The target was a HalOD1 output domain-containing protein from Halomicrobium, or possibly one domain of it.

Target sequence: MTDGHQSVASTVSPPDDPTLEYEREAEEPLVDAVVAAVGDATGTSVTDLQPLYSAVDPDALEALVESGGDVAIAFEYGSRRVVVDGERSVTVY

The site combined a helical patch, neighboring strands and nearby loops, and the binder was a nanobody.

Starting sequence: QVQLQESGGGLVQAGGSLRLSCAASGNIDSSVFQGWYRQAPGKEREFVAGILRGLEILADSVKGRFTISRDNAKNTVYLQMNSLKPEDTAVYYCAAYDPEDGESYWGQGTQVTVSS

Modelled complex:
Amino acid sequence: MTDGHQSVASTVSPPDDPTLEYEREAEEPLVDAVVAAVGDATGTSVTDLQPLYSAVDPDALEALVESGGDVAIAFEYGSRRVVVDGERSVTVY
Amino acid sequence: QVQLQESGGGLVQAGGSLRLSCAASGNIDSSVFQGWYRQAPGKEREFVAGILRGLEILADSVKGRFTISRDNAKNTVYLQMNSLKPEDTAVYYCAAYDPEDGESYWGQGTQVTVSS
């Protein structure tokens, strides 16, 4: 078995739109996770992104995630479509 | 005061599509939640989809099949329902909630019936 290979060369995925799936840490604020995910997907420093509150209401986003658990929330941020699905998944399209 | 007018309900075969509309009268800005709930016979009313300040919220039971959108010029929220199943049969209610005055507004409901 030669499993220890750590090449991080990007996996060429055939999707026409790059998708980044960001797994939120249990204690990570949702706002921070969304900003980090979009920064990673766009190659933009988080200090150069527009503030999340200028695109969406972050308190409403947090409240919706905490209240339901059985919903997905989609919105536009950083010229990308972002989907928050459950407590841990942030997907950037 | 906000008044809500639903349209678009009806009878459709499984696998089909319907689009519900909820036109709101009065001044509604993006801080007002607008959305859809449904109630099937013998069940409690359940959330389906909503929109608040650019957040599109979908219940897991309908994600991938339903989408929600808003036309600000027409003050209207749409629920596009695709790949309908018999379990989607219900009365669908449009709702709005204004957090500034704590008022909830409801439409009269529109029947959606999905036959197998």

All structures and binding effects described here were inferred by computation, not observed in experiments. Residues are numbered sequentially along each chain, without an antibody numbering scheme.

The nanobody's CDR2 made most of the starting contacts. Its L55 lay against target V56, A60, L61, I73 and F75, and its I57 against target L64, V71 and I73. Binder E56 and L58 formed backbone-to-backbone hydrogen bonds with target A74 and A72, respectively, and E56 also made a salt bridge with target R81. In the framework, F47 rested on target V71, D60 bonded through its backbone to target D70, and K63 paired with target D85.

Each mutant was built from the current lead, the best design at that point, and compared with it. Replacements always refer to the binder.

When E56W+I57K was introduced into the starting design, the predicted complex was weaker. No reliable binding arrangement emerged, leaving only the old contacts to reason from. Tryptophan removed the charge facing target R81, while lysine brought a charge to a hydrophobic patch, where shedding water would be costly. Either could have been responsible.

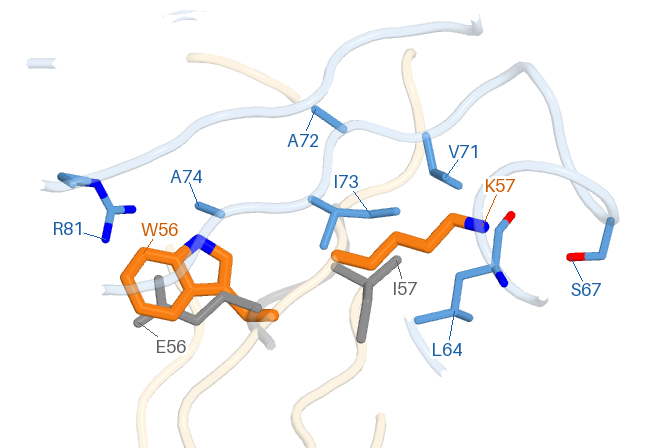
E56W+I57K is shown with target L64, V71, I73, A74 and R81, with old side chains gray, new ones orange and target residues blue. Dashes in these pictures mark polar contacts in a single prediction; only those that persist from model to model count as bonds in the text.

With G54F included, the binder was expected to underperform the current lead. This CDR2 glycine had only grazed target A74 and F75, and the mutant could not be placed with confidence. A large aromatic ring may have been hard to accommodate there.

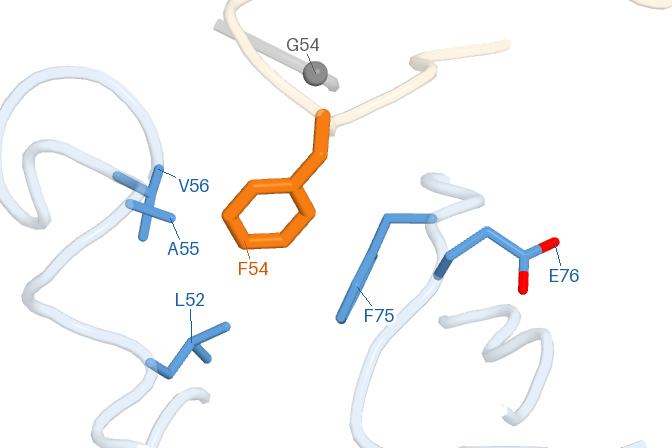
G54F is shown with target A55, V56, F75 and E76.

The computed effect of R53G+L55G on binding was unfavorable. In CDR2, R53 had merely brushed target A55, V56 and D57, whereas L55 had been nestled between helix and strand. The mutant's position was uncertain. Losing the leucine's hydrophobic packing was a plausible cause, although this pair did not separate the two replacements.

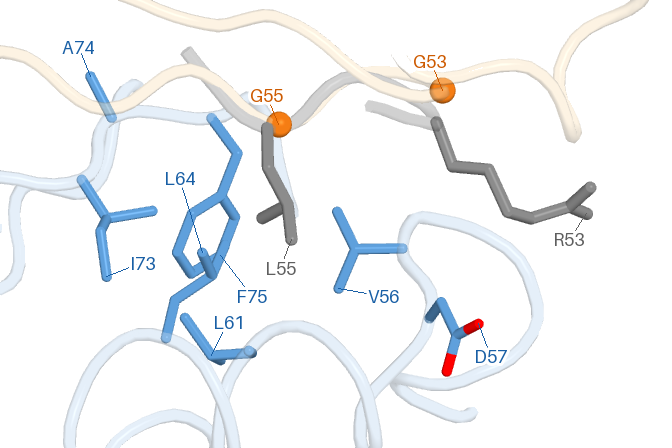
R53G+L55G is shown with target V56, D57, L61, I73 and F75.

Judged against the current lead, E56W alone conferred little change in predicted binding and was not kept. Tryptophan preserved the backbone bond to target A74 and lay against target V12, A74, F75 and E76, perhaps making up for the lost salt bridge with a broader surface. Its tolerance here pointed to I57K as the likelier problem in the first mutant.

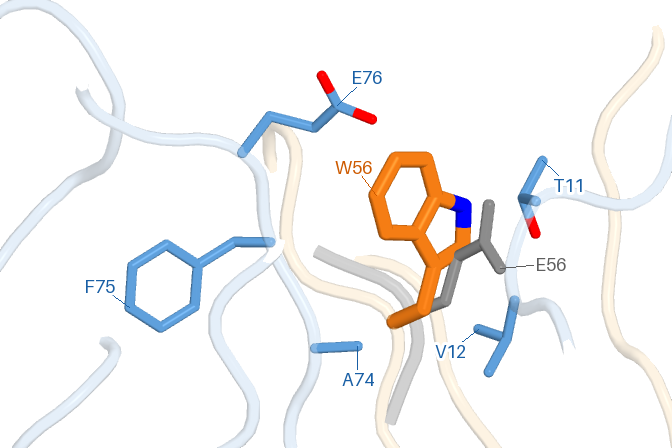
E56W is shown with target V12, A74, F75 and E76.

Computation gave G54L+E56L weaker binding to the target, with no dependable model of the complex. One leucine added nonpolar bulk where phenylalanine had fared poorly. The other gave up the salt bridge to target R81, possibly without tryptophan's compensating surface.

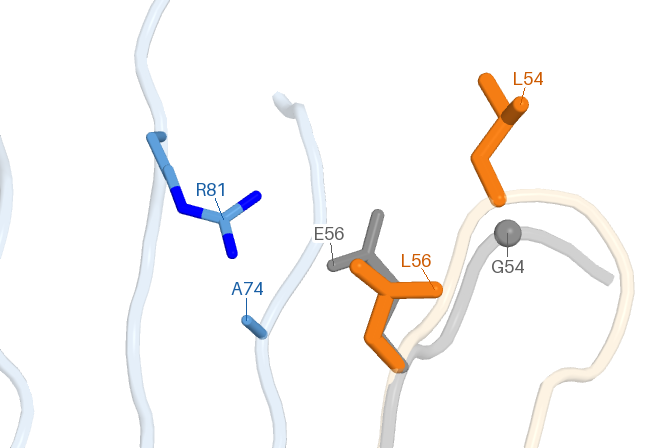
G54L+E56L is shown with target A74 and R81.

When G54N was introduced, the modelled complex was tighter, and this mutant became the current lead. Where glycine had skimmed the target strand, asparagine formed a hydrogen bond to the backbone of target A55, in the helical patch. Position 54 thus appeared to have room for a side chain, with a compact hydrogen-bond donor suiting it better than a nonpolar ring.

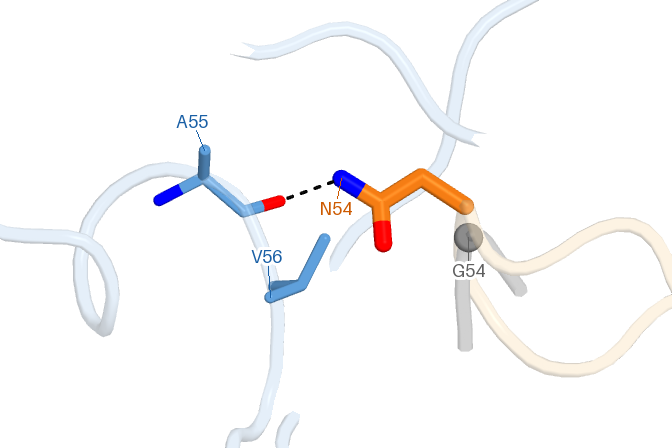
G54N is shown with target A55 and V56.

Carrying S30L, the binder was predicted to fall short of the current lead. Neither serine nor leucine at this CDR1 position kept a consistent contact with the target, so the contacts did not explain the loss.

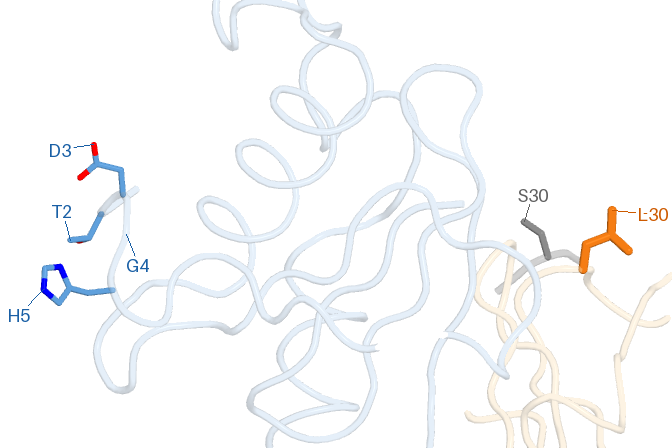
S30L is shown with target T2, D3, G4 and H5.

For E56S, the predicted effect on binding was strongly unfavorable. Glutamate had rested on target A74 and paired with target R81, while the serine mutant had no convincing placement. Read alongside E56W, this suggested that the position needed either a salt bridge or ample packing, and a small neutral side chain supplied neither.

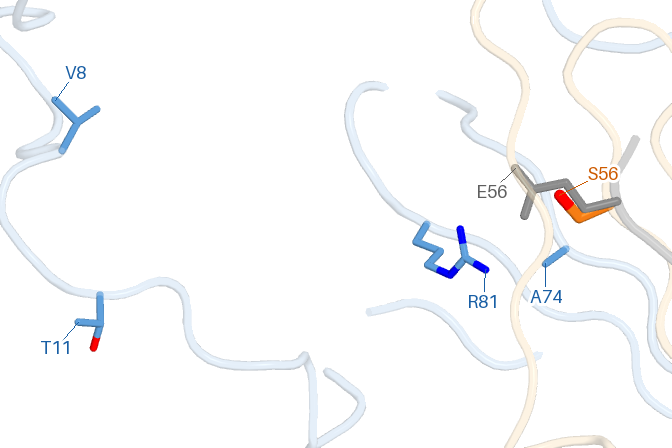
E56S is shown with target V8, T11, A74 and R81.

Relative to the current lead, N54D+E56D conferred greatly diminished predicted binding, and the bound arrangement was unresolved. Both replacements were chemically modest, but charged aspartate cannot donate the hydrogen bond that asparagine probably offered target A55. It is also one carbon shorter than glutamate and may have failed to reach target R81. Their separate costs remained unknown.

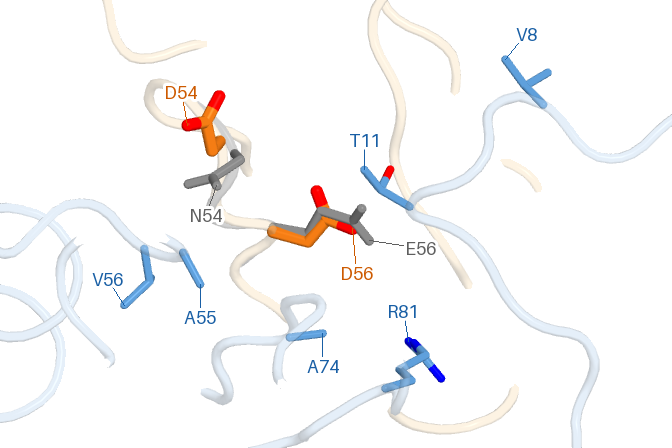
N54D+E56D is shown with target A55, V56, A74 and R81.

The computed result for L55I+I57L was much weaker binding. The original residues had covered the hydrophobic surface that included target L61, L64, V71 and F75, and no trustworthy fit emerged after the swap. Because leucine and isoleucine differ in branching but not in size, the result suggested that shape mattered at one or both positions.

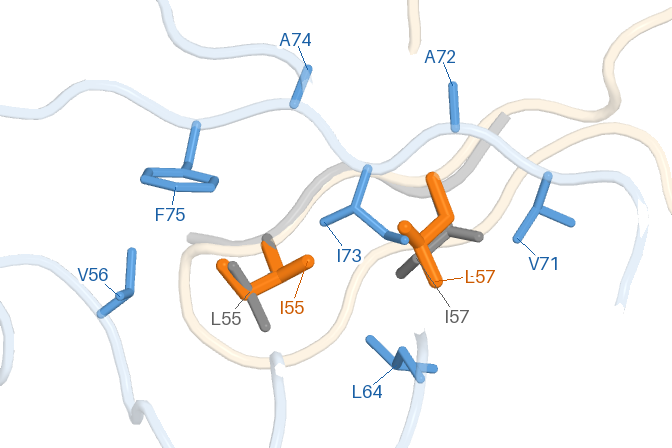
L55I+I57L is shown with target V56, L64, V71, I73 and F75.

When L58Y+S104D was introduced, the predicted complex was tighter, and both replacements passed into the current lead. Tyrosine in CDR2 kept leucine's backbone bond to target A72, while CDR3 position 104 had no lasting target contact before or after. Elsewhere, binder D60 stopped resting against target V71. These contacts did not account for the gain, and neither replacement could be credited alone.

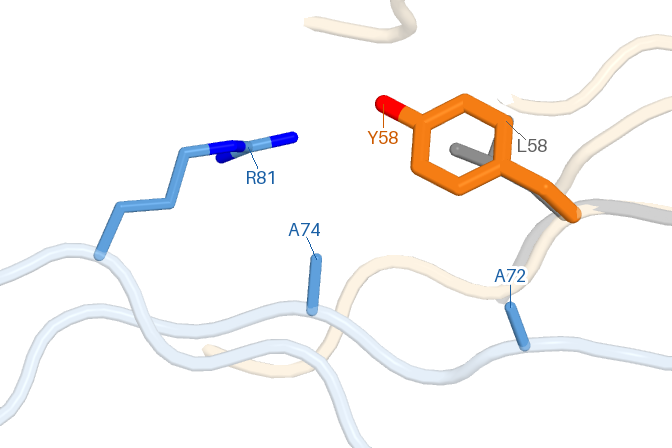
L58Y is shown with target A72, A74 and R81.

With N54G+L55M included, the binder was expected to track the current lead closely, and the pair was not adopted. Glycine gave up the hydrogen bond to target A55, and binder E56 lost its packing against target A74. Methionine stayed on the hydrophobic patch, exchanging target F75 for L64. Its flexible chain may have offset those losses, but it was never tested alone.

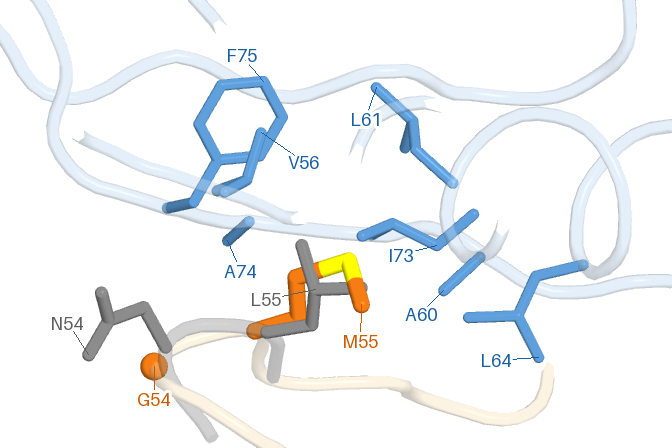
N54G+L55M is shown with target V56, A60, L61, L64, I73 and F75.

The modelled effect of N54F+E56M was strongly unfavorable, and the mutant's contacts could not be assigned reliably. Two nonpolar side chains had replaced the partners of target A55 and R81. Removing the hydrogen bond and salt bridge together probably hurt, as may the ring already disfavored at binder position 54.

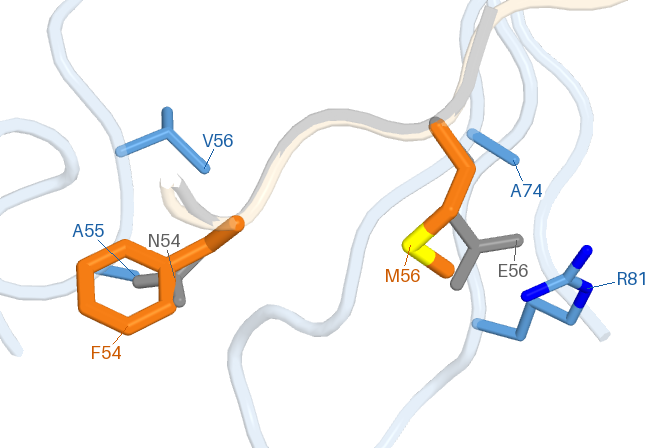
N54F+E56M is shown with target A55, V56, A74 and R81.

Judged against the current lead, I57N sharply diminished predicted binding. Isoleucine had sat against target L64 and V71, whereas the asparagine mutant found no well-defined position. An amide would probably lack hydrogen-bond partners on that oily surface. This single replacement supported what the earlier lysine had suggested, that binder position 57 needed a hydrophobic side chain.

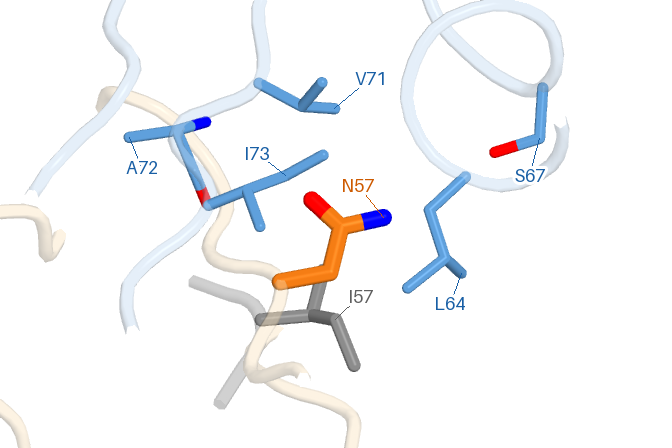
I57N is shown with target L64, S67, V71 and I73.

Computation gave V32N+P99E tighter binding, making this mutant the current lead. The positions lay in CDR1 and CDR3, respectively, and neither engaged the target steadily with its old or new side chain. An indirect effect on the loops was possible, but the contacts offered no explanation.

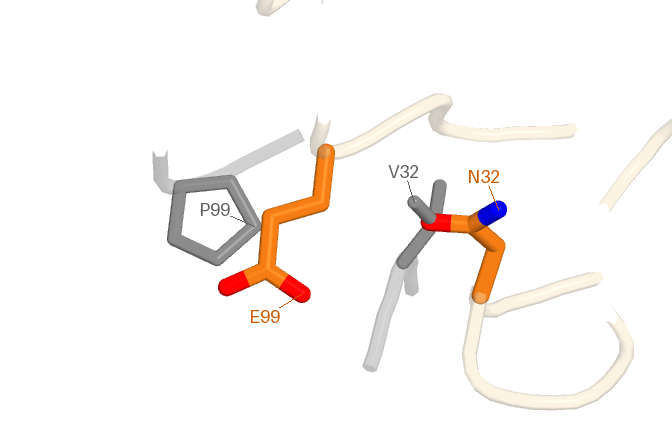
V32N+P99E is shown, with no target residue near enough to be drawn.

When R53G was introduced alone, the predicted complex was tighter, and the replacement was kept. Arginine had made only glancing contact with target D57, and glycine made none that persisted. Binder K63 lost its packing against target D85 but retained the salt bridge. Glycine may have let CDR2 settle more comfortably, though the contacts did not show this. The result also implicated L55G in the earlier R53G+L55G loss, with the caveat that the surrounding design had changed.

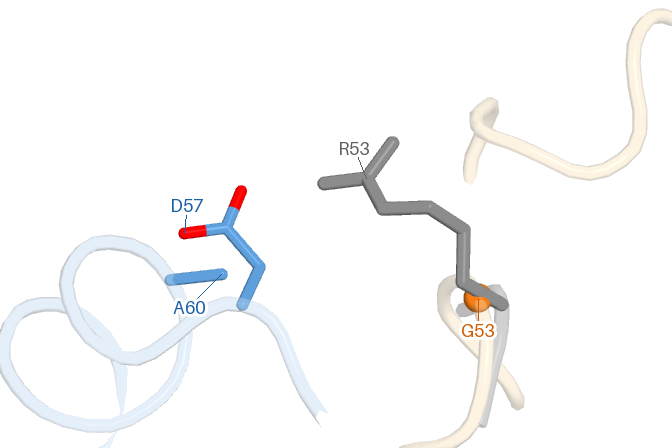
R53G is shown with target D57 and A60.

That mutant was the best design overall, carrying V32N+R53G+G54N+L58Y+P99E+S104D. Its predicted binding was far better than that of the starting nanobody, and its interface was modelled with confidence.

Final sequence: QVQLQESGGGLVQAGGSLRLSCAASGNIDSSNFQGWYRQAPGKEREFVAGILGNLEIYADSVKGRFTISRDNAKNTVYLQMNSLKPEDTAVYYCAAYDEEDGEDYWGQGTQVTVSS

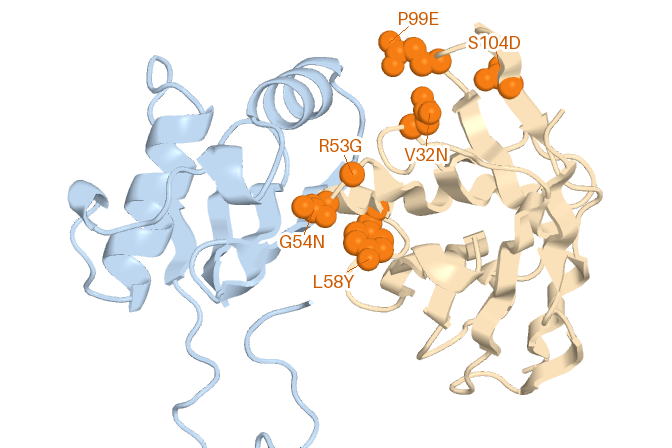
The whole final complex is shown with the target pale blue, the binder pale orange and the side chains that differ from the start as orange spheres.

The predictions favored a binder whose CDR2 ran along the target strand, bonding to the backbone of target A72 and A74, while covering the adjacent hydrophobic patch. Framework F47, D60 and K63 supported this arrangement. The patch was well served by leucine at binder position 55 and isoleucine at 57, with methionine tolerated at 55 in one pairing. Binder position 54 favored asparagine, which could bond to the backbone of target A55. Binder position 56 favored glutamate reaching target R81, although tryptophan did about as well. Glycine was preferred over arginine at binder position 53, while L58Y+S104D and V32N+P99E helped as pairs for reasons that stayed unclear.

The predictions disfavored bulky nonpolar residues at binder position 54, serine at 56, a polar residue at 57 and leucine at 30. They also argued against the combinations that stripped the side chain from binder position 55, swapped the branching at 55 and 57, or placed aspartate at both 54 and 56.